The starting design was a 125-residue nanobody modelled against 7,8-dihydroneopterin aldolase from Gammaproteobacteria. All structures and binding outcomes here were predictions, with no measurements behind them.

Target sequence: MTQDIVFIEALKVDTVIGVYEWEKTIQQTLQFDVEMRTDTRQAAQIDDLSKTVDYAEVADDIVSLAKENQVELIETVAEMVAKKVLADYPVESIKIKLRKLGAVASTKSVGVIIERNKHSYE

Starting binder: QVQLVESGGGVVQPGRSLRLSCAASGSISNYLSIGWYRQAPGKQRELVASINTIYGTTNYADSVKGRFTISRDNSKNTMYLQMNSLKPEDTAVYYCYAGGGTAKLLGRPGVIVYWGQGTQVTVSS

A model of the two together, with the target as the first chain:
């Protein structure tokens, strides 16, 4: 098991999210912090992007999933992202912190943290 | 964005089978919910079968349970509806869909759903 992590910090996406009818008529900002456990040594030895996780492509996938799926729970969004990344990238495990900015007035944010691996969706 | 194209509809006698296919222009696993609706003349569009793409769980309308089976092939971006023991009540236009919400939330404001063009299934003697 590798200890190396490729990460994405503070990725913001505006989308429709929430259980209440008023939430379905506005866009809210979701913020993703993602850690992807993967072995970076082979890519570094030959300076080859194809041997590691392309974090720009992962970021594009996260934006697409969040915008194409107007779900009620941020937990659902986090699960979709975890499944997509584990399926499409050489990632052993993924940790996602997903925050719903401005959802509770007295807080900086509220959110979920999930950890998933290749076996989570078997 | 995805474009969906159904095929496999037709006219069949009661008790026979049909298999519908829905080919997608992109990855169907990018949408939380995929599946099939149908609309009979004079009736509202109703859910027939759906797949939750995270865990692969299926849901069926009570009227088709045990007779219809939904499936998918992610490598071909195609979903299928196997319809066995067809009845005259199954006569409808069948639409495949891919949507960003659960099957029960489809058609609600703020939920984007992509629909196929529909394929006619007619069950008659």
């Amino acid at each position: 098991m590798t200890q190396d992590i490729v990460f994405i910090e503070a990725l913001k996406v505006d989308t429709v999210i929430g259980v209440y009818e008023w939430e379905k008529t506005i866009q809210q900002t979701l913020q993703f912090d993602v850690e992807m456990r993967t072995d970076t040594r082979q890519a570094a030895q030959i300076d080859d992007l194809s041997k590691t996780v392309d974090y720009a492509e992962v970021a594009d996938d996260i934006v697409s999933l969040a915008k194409e799926n107007q779900v009620e729970l941020i937990e659902t969004v986090a699960e979709m992202v975890a499944k997509k990344v584990l399926a499409d990238y050489p990632v052993e495990s993924i940790k996602i912190k997903l925050r719903k900015l401005g959802a509770v007035a007295s807080t900086k944010s509220v959110g979920v943290i999930i950890e998933r691996n290749k076996h989570s969706y078997e | 964005q995805v474009q969906l194209v159904e095929s496999g509809g037709g006219v069949v006698q009661p008790g026979r089978s049909l298999r519908l296919s829905c080919a997608a222009s992109g990855s169907i696993s990018n949408y939380l919910s995929i599946g099939w609706y149908r609309q009979a003349p004079g009736k509202q569009r109703e859910l027939v079968a759906s797949i939750n793409t995270i865990y692969g769980t299926t849901n069926y309308a009570d009227s088709v349970k045990g007779r219809f089976t939904i499936s998918r092939d992610n490598s071909k971006n195609t979903m299928y509806l196997q319809m066995n023991s067809l009845k005259p009540e199954d006569t409808a236009v069948y639409y495949c869909y891919a949507g960003g919400g659960t099957a029960k939330l489809l058609g609600r404001p703020g939920v984007i759903v992509y629909w196929g063009q529909g394929t006619q299934v007619t069950v008659s003697s």

With each chain numbered sequentially rather than by an antibody scheme, the binder's CDR1 loop (N30, Y31, L32) lay across target residues L65, E68, N69, T76, M80 and K84. CDR2 (T53, I54, Y55) met the target's E79, M80, K83 and Y121. In CDR3, G100 and I112 hydrogen-bonded to target Q70, and R108 formed a salt bridge with target E21.

## Round 1

The predicted effect of G to D at position 110 on binding was favorable. The CDR3 glycine had only grazed the target, whereas aspartate packed against target K24, whose positive charge may have suited it. Binder S27 and S29 gained hydrogen bonds to target K84, although R108 lost its bridge to target E21. This variant became the baseline.

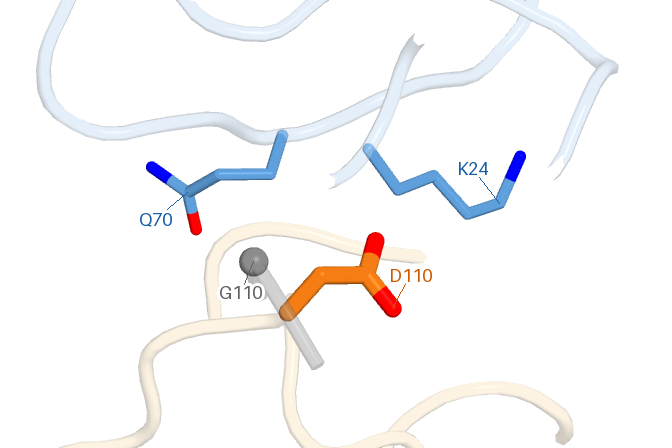
G to D at position 110, with the old residue gray, the new orange, and target K24 and Q70 blue. Only one of the repeated predictions is pictured each time, with dashes for its possible hydrogen bonds; some don't hold up in repeat predictions, and the text doesn't count them.

## Round 2

With Y to F at position 114, modelled binding was weaker than in the baseline. Removing the hydroxyl cost this CDR3 residue its hydrogen bond to target E68, a plausible cause, and the bare ring found no lasting contact. Tyrosine stayed.

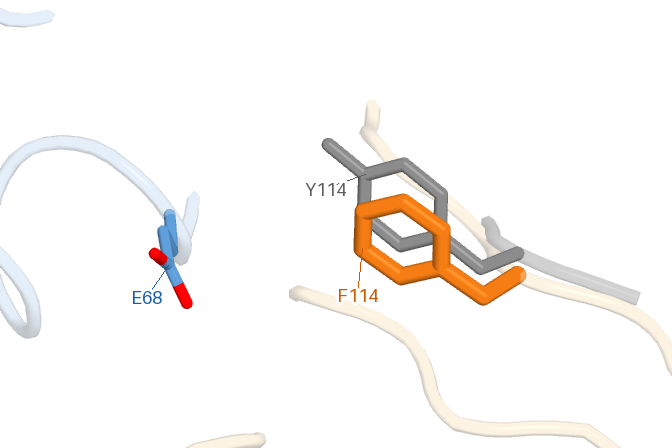
Y to F at position 114, with target E68.

## Round 3

According to the model, I to G at position 54 with G to H at position 100 likely diminished binding greatly. Binder I54 had rested against target E79, M80 and Y121, while G100 had bonded to the backbone of target Q70. The variant could not be placed reliably, and both mutations were dropped, their separate effects unknown.

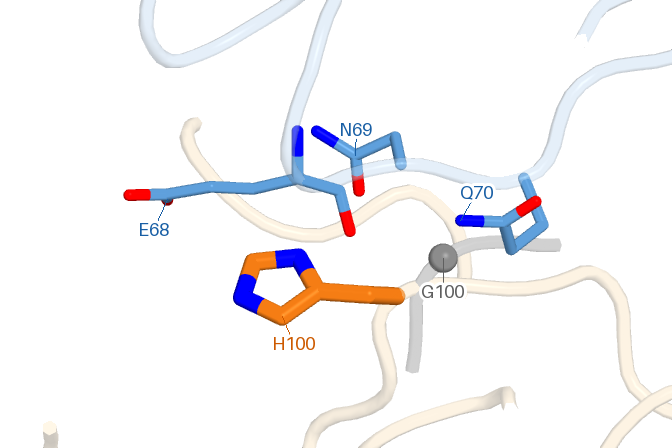
G to H at position 100, with target E68, N69 and Q70.

## Round 4

G to L at position 100 was predicted to leave binding about the same. Leucine preserved the backbone hydrogen bond with target Q70 and added packing against N69, but the binder shifted, and its S27 and S29 lost their bonds to target K84. Gains and losses apparently balanced, and the baseline kept glycine.

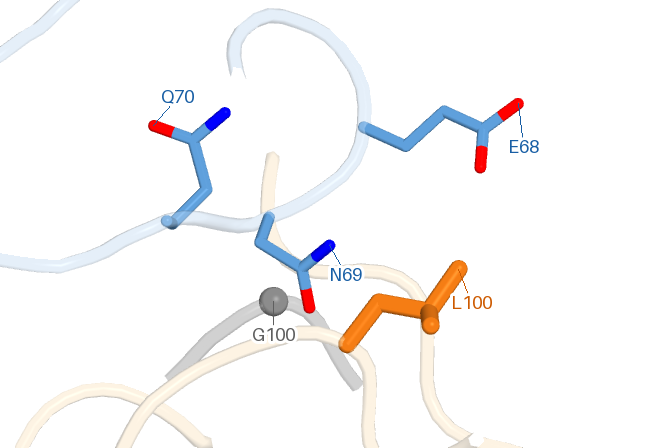
G to L at position 100, with target E68, N69 and Q70.

## Round 5

When S to W at position 27 plus Y to G at position 114 was compared with the baseline, the baseline held a large advantage in predicted binding. Tryptophan in CDR1 merely brushed target K84, to which serine had hydrogen-bonded, and glycine gave up the bond to target E68. Either loss could have mattered, and neither mutation was kept.

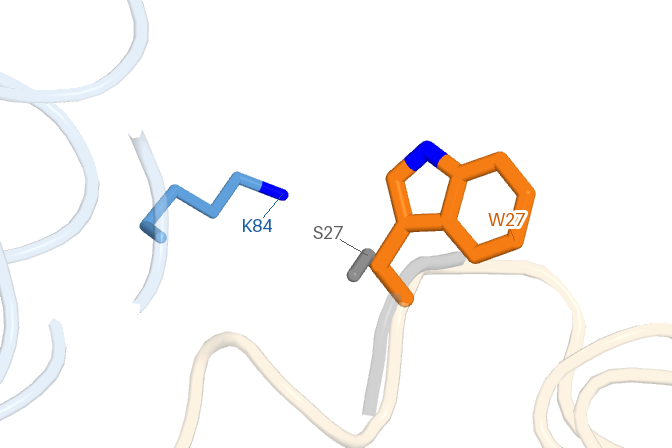
S to W at position 27, with target K84.

## Round 6

Introduced together, T to Y at position 53 and G to E at position 107 improved computed binding. In CDR2, threonine had only skimmed the baseline interface. Tyrosine packed against target M80, K83 and K84 and hydrogen-bonded to both lysine residues, its ring probably suiting methionine and the lysines' hydrocarbon stems. Position 107 in CDR3 had no stable contact before or after, though its contribution was not isolated. Both mutations entered the baseline.

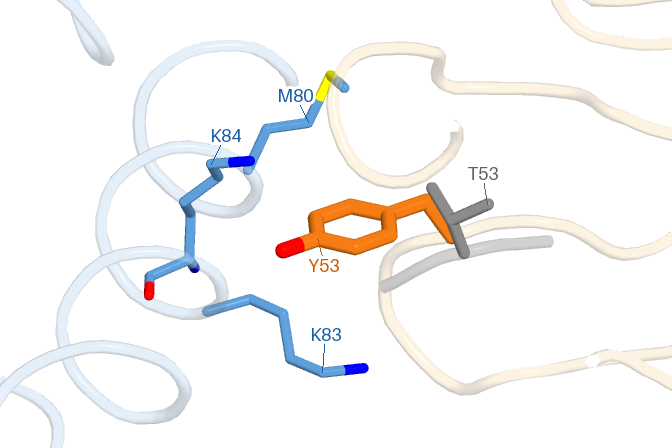
T to Y at position 53, with target M80, K83 and K84.

## Round 7

The modelled effect of S to T at position 33 on binding was essentially neutral. Neither side chain at this CDR1 position engaged the target consistently, so the extra methyl group presumably had little to act on. Serine remained.

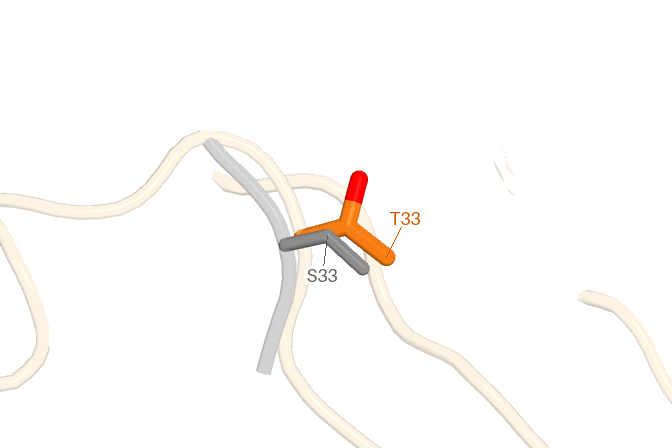
S to T at position 33, with no target residue near enough to show.

## Round 8

In the variant with L to W at position 32, predicted binding was weaker than in the baseline. This CDR1 residue kept its contacts with target N69 and M80 but traded T76 for V71. Binder Y53 lost its packing against target M80 and its bond to the K84 backbone, suggesting that the larger ring disturbed a shared patch. Leucine was retained.

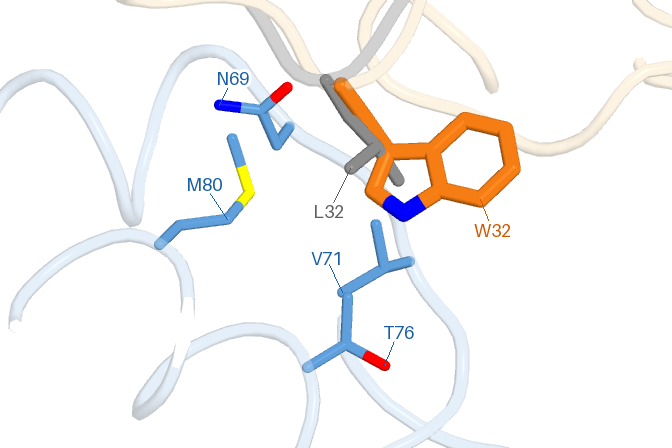
L to W at position 32, with target N69, V71, T76 and M80.

## Round 9

The model indicated that S to M at position 29 likely diminished binding. The CDR1 serine had hydrogen-bonded to target K84, while methionine, longer and lacking a hydroxyl, made only glancing contact with target L65 and D88. The backbone bond between binder G100 and target Q70 also disappeared. The baseline stood.

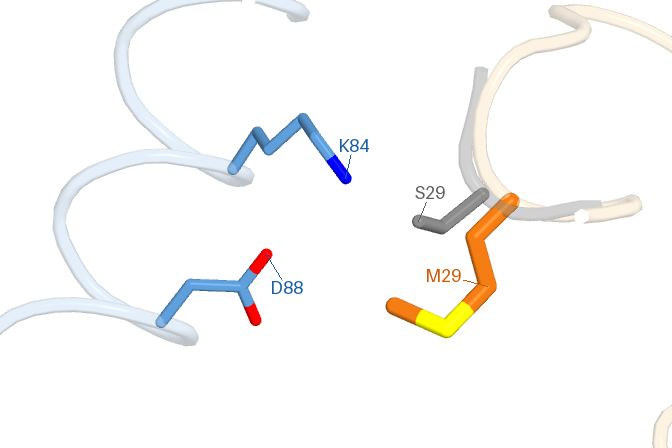
S to M at position 29, with target K84 and D88.

## Round 10

G to S at position 100 with D to V at position 110 was predicted to weaken binding greatly. The original CDR3 residues had contacted target Q70 and K24, respectively. No dependable binding arrangement emerged, so there were no new contacts to explain the result, and the pair was discarded.

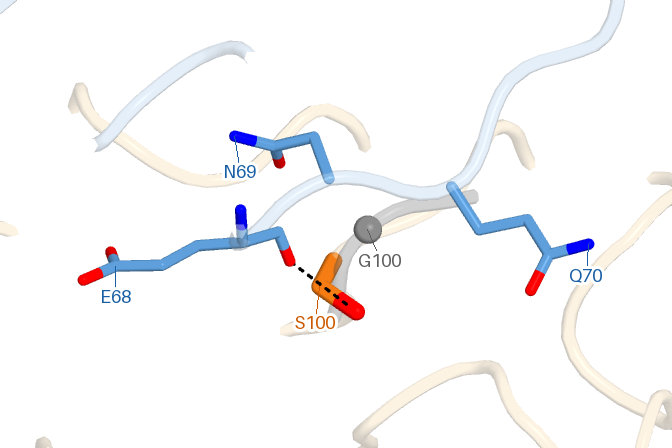
G to S at position 100, with target E68, N69 and Q70.

## Round 11

Set against the baseline, N to Y at position 30 with D to H at position 110 had the advantage in modelled binding. Tyrosine kept the backbone bond to target N69 and exchanged asparagine's hydrogen bond to K84 for one to D61, its broad ring lying against D61, S64, L65 and K84. Histidine packed against target K24, as aspartate had. Binder Y31 replaced Y114 in bonding to target E68, and R108 regained its bridge to target E21. Both mutations were carried forward, with the credit undivided.

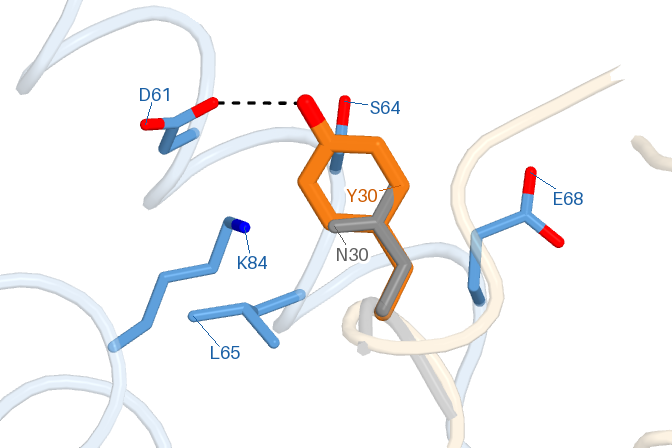
N to Y at position 30, with target D61, S64, L65, E68 and K84.

## Round 12

In this binder, Y to N at position 30 with Y to R at position 114 was a predicted setback for binding. Arginine made a salt bridge with target E68, which Y114 now scarcely reached, and asparagine restored a hydrogen bond to target K84. These apparently did not make up for the lost packing of Y30, although arginine may have carried its own cost. Both tyrosines stayed.

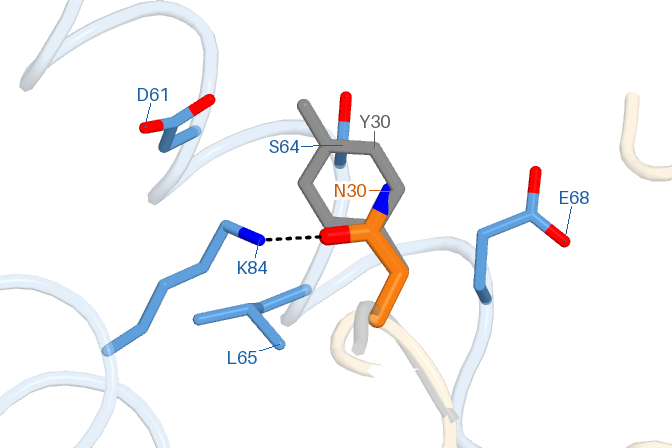
Y to N at position 30, with target D61, S64, L65, E68 and K84.

## Round 13

The computed effect of Y to W at position 31 on binding was strongly detrimental. Tryptophan still lay against target E68 but lacked the CDR1 tyrosine's hydrogen bond to it. Binder Q1 also lost its bond to E68, while Y114 regained one. The missing hydroxyl may have mattered, though these exchanges hardly explained so large a decline. The mutation was dropped.

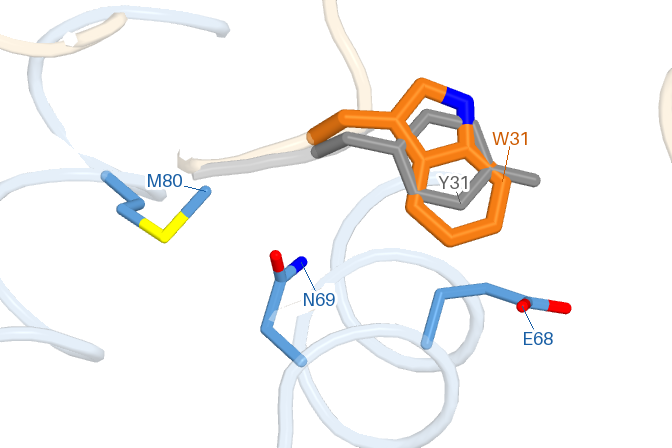
Y to W at position 31, with target E68, N69 and M80.

## Round 14

With G to E at position 100 and R to K at position 108, predicted binding was far weaker than in the baseline. These CDR3 positions had supplied a backbone bond to target Q70 and the salt bridge to E21. Lysine conserved the positive charge, but the variant's placement was too uncertain to show which mutation did the harm. Neither was adopted.

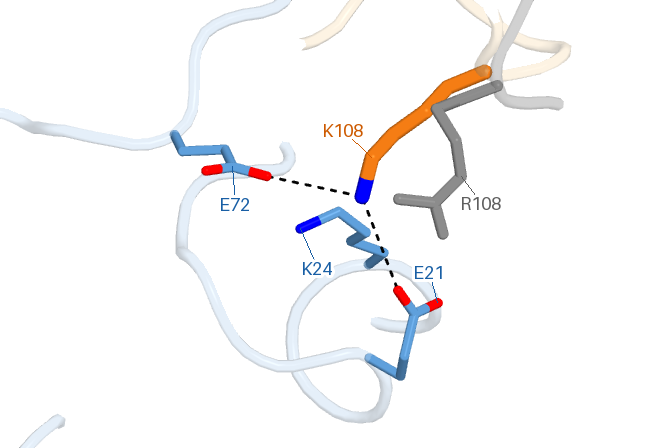
R to K at position 108, with target E21, K24 and E72.

## Round 15

By the model's account, H to G at position 110 likely reduced binding. Histidine's packing against target K24 gave way to a faint contact with Q70. Together with round 1, this suggested that a side chain reaching K24 helped even without a negative charge. Histidine was kept.

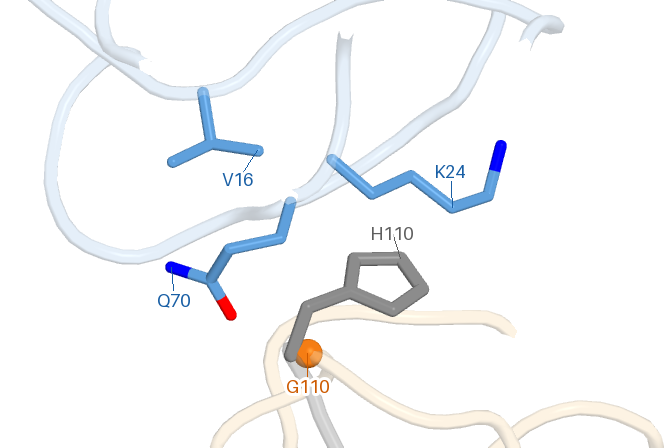
H to G at position 110, with target V16, K24 and Q70.

## Round 16

H to G at position 110 with V to A at position 111 was predicted to weaken binding. Position 110 again lost its packing against target K24, while its CDR3 neighbor only grazed target Q70 with either side chain. Binder I112 lost its backbone bond to Q70, and new packing by binder L105 against target V71 and E72 apparently did not compensate. The baseline was unchanged.

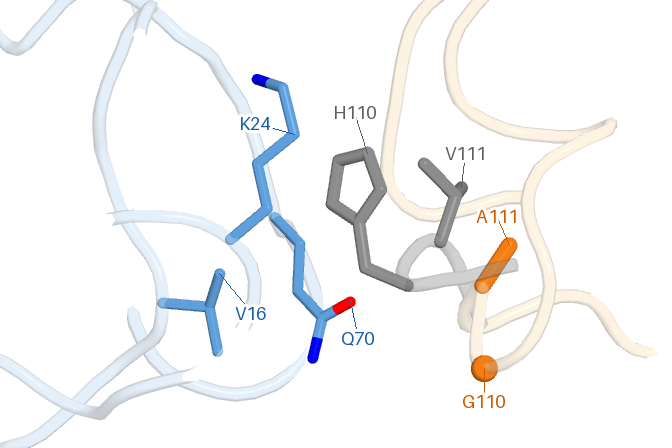
H to G at position 110 and V to A at position 111, with target V16, K24 and Q70.

## The final design

The best design came from round 11 and was predicted to bind far better than the start, from which it differed by Y30, Y53, E107 and H110.

Final binder: QVQLVESGGGVVQPGRSLRLSCAASGSISYYLSIGWYRQAPGKQRELVASINYIYGTTNYADSVKGRFTISRDNSKNTMYLQMNSLKPEDTAVYYCYAGGGTAKLLERPHVIVYWGQGTQVTVSS

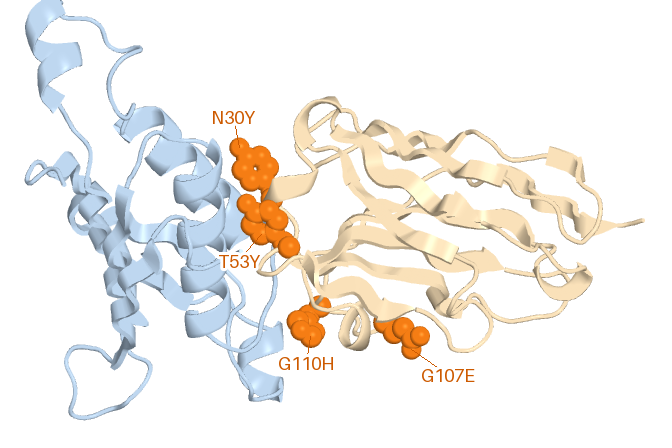
The final complex, with the target pale blue, the binder pale orange and the mutated side chains as orange spheres.

The predictions favored binder tyrosines that combined packing with hydrogen bonding on the target's helices: Y30 near target D61 and L65, Y31 at E68, and Y53 across M80, K83 and K84. Y30 and Y53, however, were tested only in paired mutations. Also favored were a small hydroxyl side chain at binder position 29, leucine at 32, and a polar residue at 110 that reached target K24. Binder I54 supplied nonpolar packing, R108 a salt bridge, and G100 and I112 backbone bonds to target Q70.

The models disfavored tryptophan at binder position 31 or 32, methionine at 29, glycine at 110, and every variant that replaced Y114. Position 100 called for caution: leucine alone was tolerated, but each paired mutation involving it left no reliable complex.